# Side-chain substitutions in a minibinder for a SipL SPOCS domain

The surface covered by this binder is a patch of beta strands and an adjoining loop, where nonpolar side chains lie among polar and charged ones. It belongs to a SipL SPOCS domain-containing protein from Thermoanaerobacteraceae, and the sequence here may be just one domain of that protein. All structures and binding outcomes below were computed, so read them as predictions rather than measurements.

Target sequence: MPYYQVDEVVGIGSTQILLVRDITFAVPVYEVIEELFTVNITDCHVCTDKVIFNGAVEKNIVYKTPPGVTGEGTIAYHKEDFTFSGFVTVPGAKPGDKCQIEKAEVGDCRFLIPATPPPYISAKQKFIVDIAIKVIRTLEQPTI

Starting minibinder, 63 residues: GKEIKLRLELNLNKLILLIFPAGSDEPLQEEEFDSLDNMVRWFEHWKKHFGLIIEEVEFVVIR

This is the structural model for those sequences.
């Protein structure tokens, strides 16, 4: 009997990861314009009832530099790329199942905490990464 | 203090910069960049050319 392949959803797991970064700016910050985040899950592996994963964050902070003795200032950016790891619980997941990333992003809960009033060269940044992973099992179904 | 003369709308995902006179809805200029680094360097040159100081520029991020 011929068969075809069909994917069955085993489940979806989610997690939230708090990340905290200490930042030293090469040029002093007068005023932050925006914090930019891109999150990618670089790999995932299905275990019994779990998916483990590695991720990467590409982070930029775009800011105004101080009007100096020369009186002008400009815009600058601070780039930082780094990795993280975690897991989600997915009841019923088994080795051999596939994982698919459903969400990987920084949500609205984010803070930049300067060490001093402006201008400053140090800050602490806190943010939450939201991750959701679907587990899929490929099955063979008979054709009729 | 300093009066805002320009509003710059930044689409930092597309790297598009729109330049408006303060209080206007009509852009004077639109620029697109290949990188954040090119945008920052372009802005420094552009601002200097017009004799502006950073306190006269308001930034608004758009998505």
């Amino acid at each position: 009997m011929p068969y075809y392949q069909v994917d069955e959803v085993v489940g979806i797991g989610s997690t939230q990861i708090l990340l905290v970064r200490d930042i030293t700016f090469a040029v002093p910050v007068y005023e932050v314009i925006e914090e930019l985040f891109t999150v990618n899950i670089t790999d995932c592996h299905v275990c019994t009832d779990k998916v483990i994963f590695n991720g990467a964050v590409e982070k930029n902070i775009v800011y105004k530099t101080p009007p100096g003795v020369t009186g002008e200032g400009t815009i600058a950016y601070h780039k930082e790329d780094f990795t993280f790891s975690g897991f989600v619980t997915v009841p019923g997941a088994k080795p051999g199942d596939k994982c698919q990333i459903e969400k990987a992003e920084v949500g609205d809960c984010r803070f930049l905490i300067p060490a001093t009033p402006p201008p400053y060269i140090s800050a602490k940044q806190k943010f939450i990464v939201d991750i959701a992973i679907k587990v899929i099992r490929t099955l063979e179904q008979p054709t009729i | 203090g300093k009066e805002i003369k320009l509003r710059l709308e930044l689409n930092l995902n597309k790297l598009i910069l729109l330049i408006f006179p303060a209080g206007s809805d009509e852009p004077l200029q639109e620029e697109e960049f290949d990188s954040l680094d090119n945008m920052v360097r372009w802005f420094e040159h552009w601002k200097k050319h017009f004799g502006l100081i950073i306190e006269e520029v308001e930034f608004v991020v758009i998505r």

At the start, the binder's first helix laid L36, D37, V40, F43, E44 and K47 against the target, mostly along the stretch from G73 to Y77. The following loop met the target's loop, while the binder's fourth strand reached target I33, E34 and K64. Each candidate was made from the working design, meaning the best so far, and compared with it.

## L to T at position 18

The first candidate changed L to T at position 18, in the binder's second strand, and was predicted to bind far more weakly. L18 had no steady contact with the target, yet the variant could not be placed with confidence. The contacts do not explain this, and the starting design was retained.

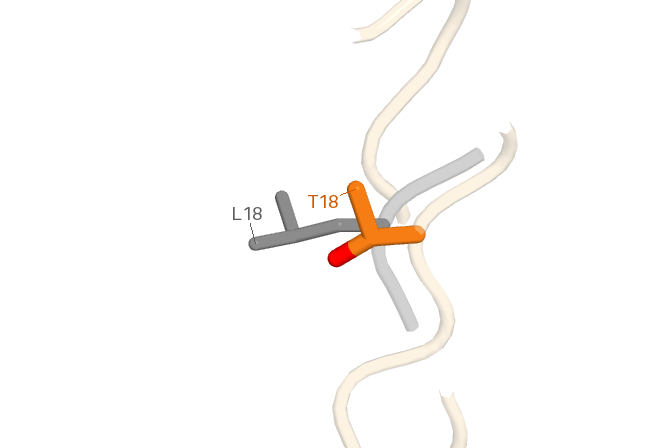
L to T at position 18, laid onto the earlier pose, with the old side chain gray and the new one orange; target residues, blue in close-ups, are too distant to appear. These views use one predicted model apiece and draw its polar contacts as dashes; the text goes by what most predictions agree on, which may be fewer bonds.

## L to Y at position 36

Changing L to Y at position 36, in the first helix, greatly reduced predicted binding. The leucine had nestled against target N60, V62 and Y77, whereas tyrosine gave no reliable complex. Its larger, rigid ring and polar tip may not fit among those side chains.

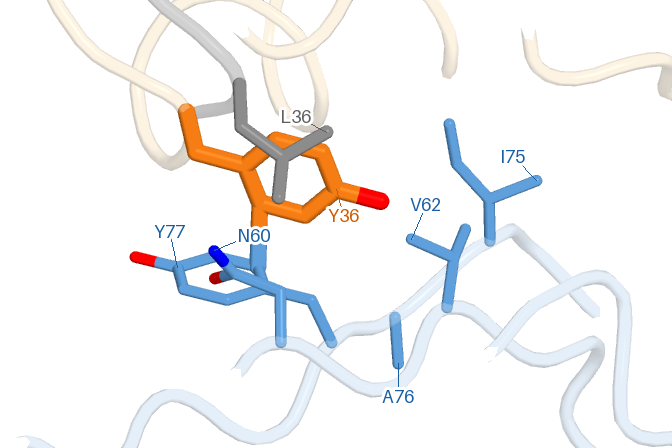
L to Y at position 36, with target N60, V62, I75, A76 and Y77.

## F to I at position 43

With F to I at position 43, farther along the helix, the candidate was far inferior by the score. F43 had rested on target T74 and I75, and with isoleucine the binder's placement became uncertain. A shorter, branched side chain probably cannot cover that surface as a flat ring does.

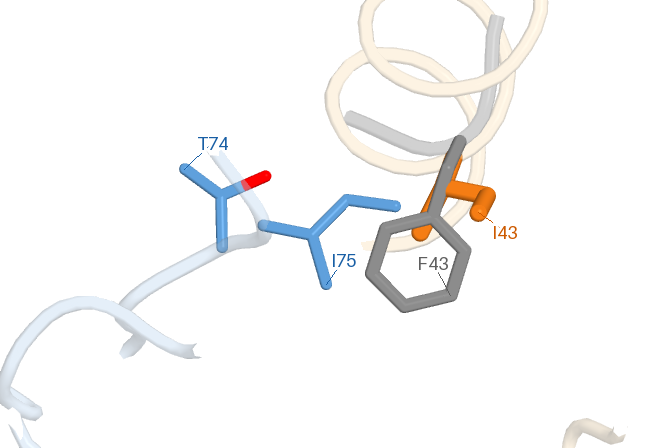
F to I at position 43, overlaid on the earlier pose beside target T74 and I75.

## I to K at position 53

The substitution of I to K at position 53, in the loop after the helix, improved predicted binding. Isoleucine had lain against target G71 and E72. Lysine kept only the G71 contact, and a hydrogen bond from the backbone of binder V57 to target K64 disappeared.

Those losses do not account for a gain. Possibly a flexible, positive side chain suited a partly exposed spot near the acidic target E72. K53 entered the working design.

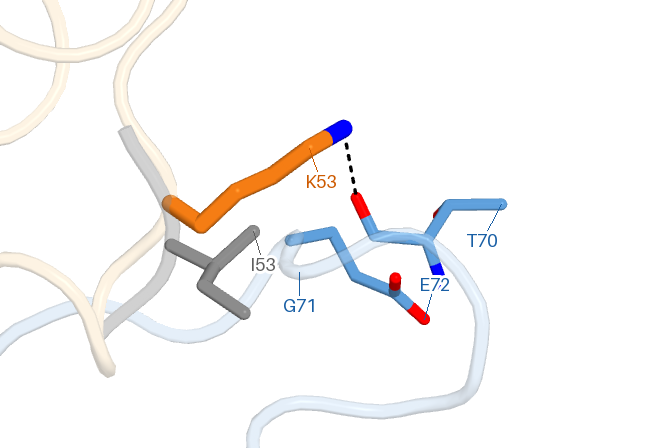
I to K at position 53, with target T70, G71 and E72.

## K to F at position 53

At the same site, K to F at position 53 made the candidate much less likely to bind, by the model. Lysine's contact with target G71 gave way to an uncertain complex. Both nonpolar residues tried here fared worse than lysine, which suggests a preference for polarity or flexibility. K53 stayed.

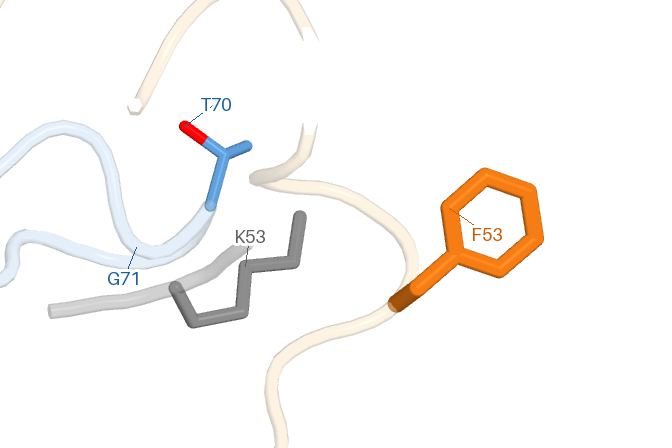
K to F at position 53, superimposed on the earlier pose near target T70 and G71.

## F to S at 43, I to S at 54, E to W at 55 and V to D at 57

This candidate combined F to S at position 43, I to S at position 54, E to W at position 55 and V to D at position 57. Predicted binding was sharply reduced, with no dependable bound arrangement.

Binder F43 had covered target T74 and I75, while I54 had met P67, G73 and T74. Binder E55 had leaned on P67, and V57 had grazed K64. The serines probably removed useful nonpolar packing, although no single substitution can be blamed.

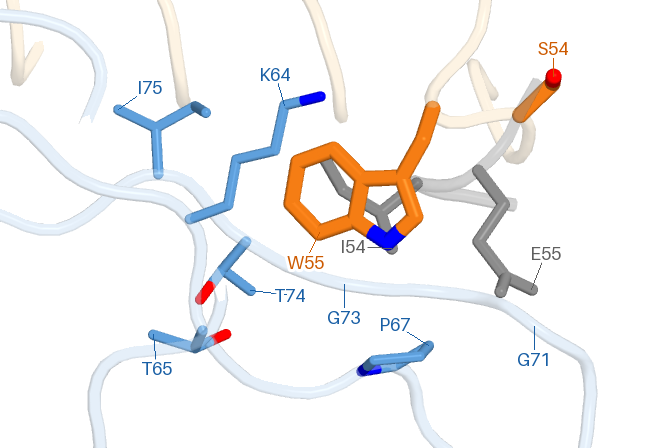
E to W at position 55 and I to S at position 54, with target residues including K64, P67, G73 and T74.

## D to L at position 37

Back on the helix, D to L at position 37 left predicted binding essentially unchanged. Aspartate had both touched target Y77 and hydrogen-bonded to it, while leucine kept the packing alone. Either the bond contributed little or nonpolar contact with the ring made up for it. The working design kept D37.

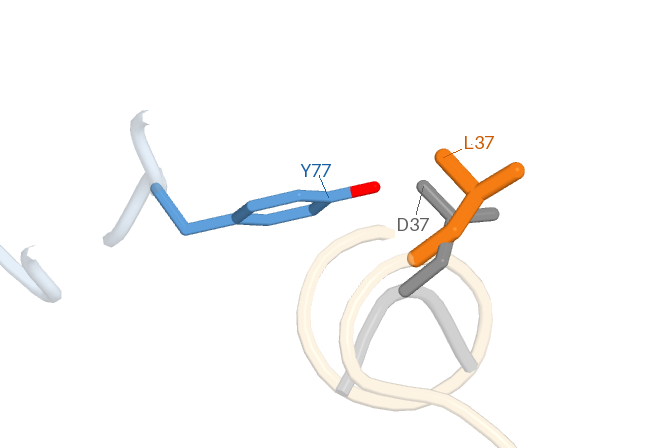
D to L at position 37, beside target Y77.

## L to H at position 52

A candidate carrying L to H at position 52 was predicted to bind much more weakly. This loop leucine had only brushed target G71, yet the histidine variant had no convincing placement. Leucine may help hold the binder's own loop in shape, since so light a contact explains little.

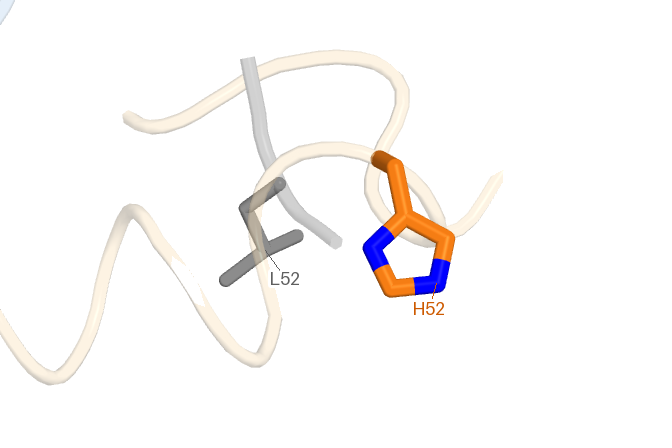
L to H at position 52, laid onto the earlier pose, with no target residue near enough to draw.

## L to I at 36, K to V at 47, K to R at 48 and I to P at 54

Together, L to I at position 36, K to V at position 47, K to R at position 48 and I to P at position 54 were far inferior by the score. The model could not settle on a complex.

Binder K47 had hydrogen-bonded to the backbone of target G73, which a valine side chain cannot do. Binder L36 and I54 had both supplied packing, while K48 had no steady partner. Proline might also have distorted the loop, but these effects cannot be separated.

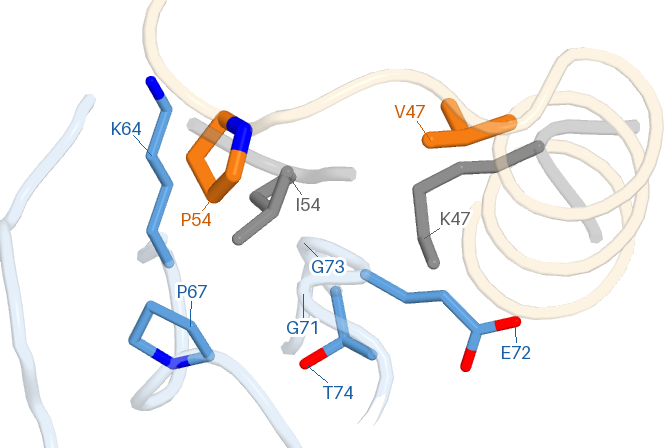
I to P at position 54 and K to V at position 47, with target K64, P67 and G71 through T74.

## L to T at 18, R to K at 41, E to Q at 44 and I to L at 54

The next candidate joined L to T at position 18, R to K at position 41, E to Q at position 44 and I to L at position 54. It was predicted to bind more tightly, and all four substitutions were carried forward.

Positions 18 and 41 had no steady target contact before or after, and Q44 touched target T74 as glutamate had. L54 kept target G73 and T74 but exchanged P67 for K64, while binder K53 lost its contact with G71. Leucine's different branching may suit the hydrocarbon stem of K64, though the gain belongs to the group. T18 had been very costly alone in the starting design, so its effect appears to depend on the rest of the sequence.

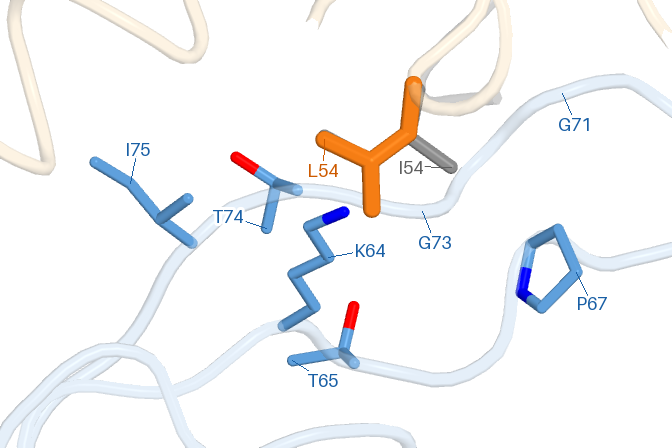
I to L at position 54, with target residues including K64, P67, G73 and T74.

## L to I at 12, L to H at 36, Q to Y at 44 and K to L at 47

With L to I at position 12, L to H at position 36, Q to Y at position 44 and K to L at position 47, the candidate was far less likely to bind, by the model. Its position on the target was unresolved.

Binder L12 had packed against the target's E34 and L36, and Q44 against T74. Histidine brought a polar ring to the site facing target V62 and Y77, and leucine could not replace the hydrogen bonds from binder K47 to the backbone of target G71 and G73. Any of the four changes could have contributed.

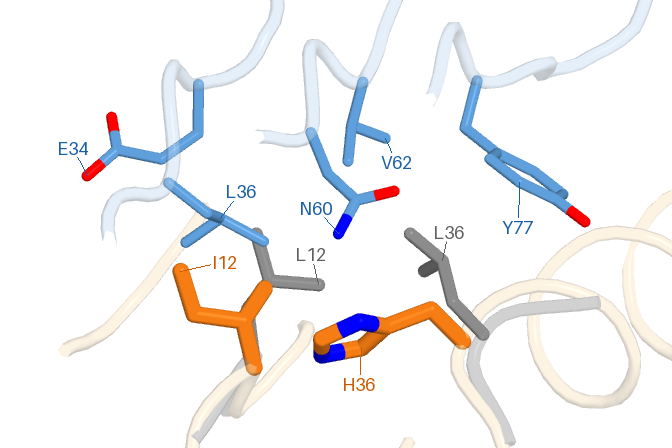
L to H at position 36 and L to I at position 12, overlaid on the earlier pose with target E34, L36, N60, V62 and Y77.

## D to E at position 37

Going from D to E at position 37 reduced predicted binding by a wide margin. Glutamate preserved both the packing and the hydrogen bond with target Y77. Binder Q44 even gained a hydrogen bond to the backbone of target I75, and K53 touched G71 again. These contacts leave the decline unexplained, a reminder that added contacts need not mean a better design. D37 remained.

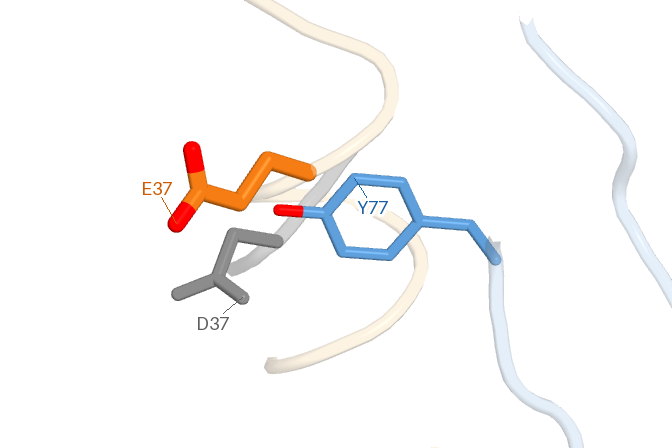
D to E at position 37, beside target Y77.

## L to V at position 17

In the second strand, L to V at position 17 gave a candidate that was superior by the score. Neither residue made steady contact with the target, so the effect was presumably indirect. Valine favors beta strands and may have steadied the binder's sheet. The working design took on V17.

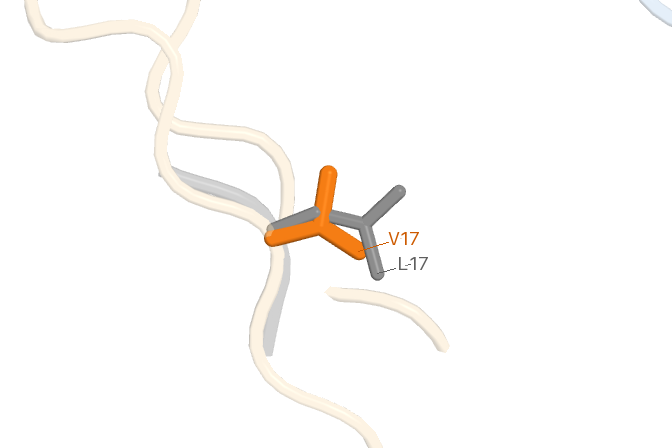
L to V at position 17, with no target residue close enough to show.

## F to W at position 43

After a change of F to W at position 43, the binder was predicted to bind far more weakly. Phenylalanine had sat on target T74 and I75, but tryptophan yielded no trustworthy pose. Since isoleucine also fared badly, the site seems to need a particular size and shape as well as nonpolar character.

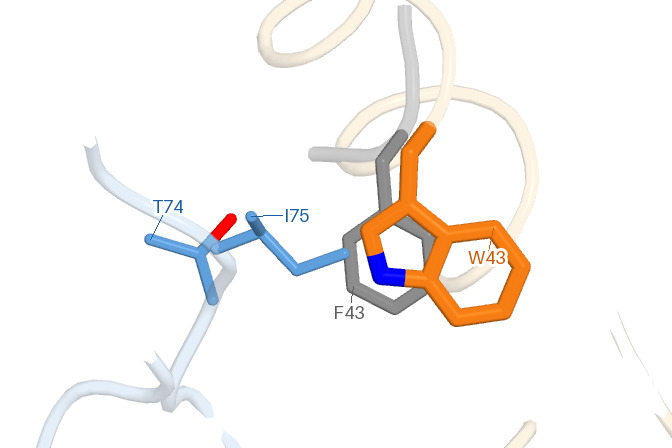
F to W at position 43, with target T74 and I75.

## V to Y at position 61

The candidate with V to Y at position 61, in the fourth strand, was markedly inferior by the score. Valine had contacted target E34, and tyrosine reached both I33 and E34. The ring may have crowded this part of the interface, although the contacts themselves show no clear cause.

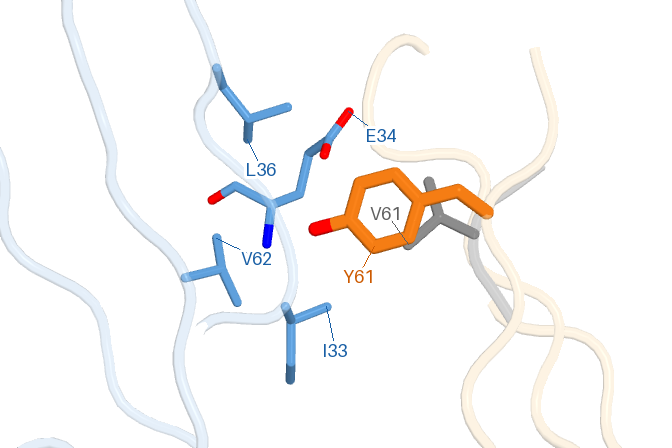
V to Y at position 61, with target I33, E34, L36 and V62.

## L to W at position 10

In the first strand, L to W at position 10 greatly reduced predicted binding. Leucine had only skimmed target I33, whereas tryptophan pressed against I75. Meanwhile, binder V40 lost contact with target A76, and V61 with E34. The bulky ring may have made its contact by nudging other parts of the binder away.

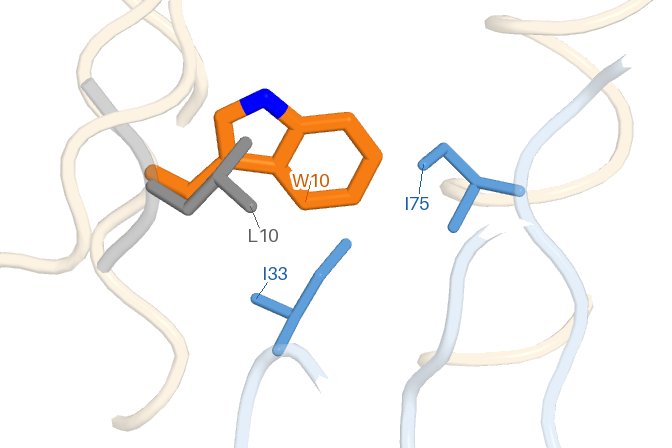
L to W at position 10, with target I33 and I75.

## D to E at 37, V to D at 40, F to I at 43 and L to Y at 54

Combining D to E at position 37, V to D at position 40, F to I at position 43 and L to Y at position 54 left the candidate much less likely to bind, by the model. No reliable complex emerged.

E37 and I43 had each been unfavorable alone. In addition, D40 put a charge where valine had met target I75, A76 and Y77, and Y54 added bulk where leucine had met K64, G73 and T74. The share of each is unknown.

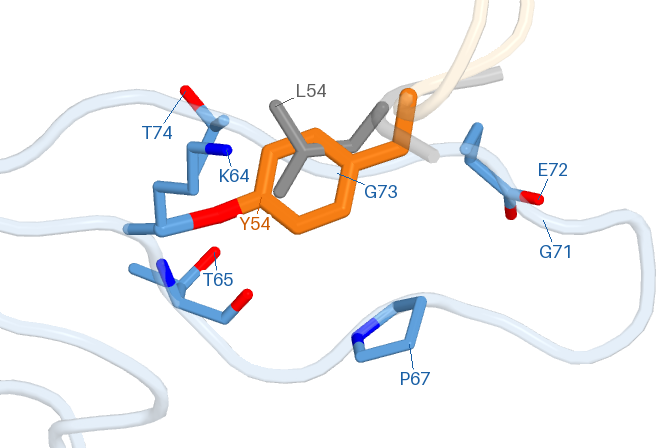
L to Y at position 54, with target residues including K64, P67, G73 and T74.

## The final design

The best design was the candidate that added L to V at position 17, which also carried T18, K41, Q44, K53 and L54. It was predicted to bind far more tightly than the start, and its interface was modeled with confidence.

Final sequence: GKEIKLRLELNLNKLIVTIFPAGSDEPLQEEEFDSLDNMVKWFQHWKKHFGLKLEEVEFVVIR

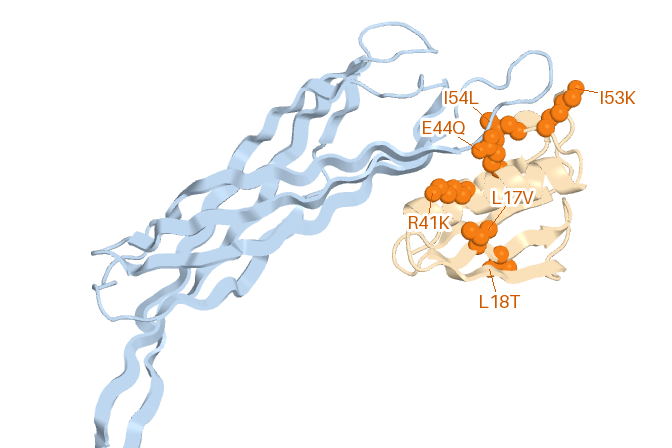
The whole final complex, with the target pale blue, the binder pale orange and side chains that differ from the start as orange spheres.

## What this target wants from a binder

The predictions favor a helix with a closely fitted nonpolar face: leucine at 36 against target N60, V62 and Y77, valine at 40 against I75 through Y77, and phenylalanine at 43 against T74 and I75. Lysine at 47 supplies hydrogen bonds to the backbone of target G71 and G73, though it and V40 were changed only in groups. At 37, aspartate and leucine serve about equally well beside target Y77.

In the binder's loop, the model prefers lysine at 53 and appears to favor an aliphatic residue at 54, with leucine in the best combination. Binder E55 meets target P67, and F59 covers I33, K64 and I75. Binder L12 and V61 pack against target E34, which also forms a salt bridge with binder R63. Neither F59 nor R63 was varied.

The predictions argue against larger aromatic rings at binder positions 10, 36, 43 and 61, and against glutamate at 37, isoleucine at 43, histidine at 52 and phenylalanine at 53. Away from the interface, they favor valine at 17 and accept threonine at 18 only with accompanying changes, so even residues with no steady target contact deserve attention.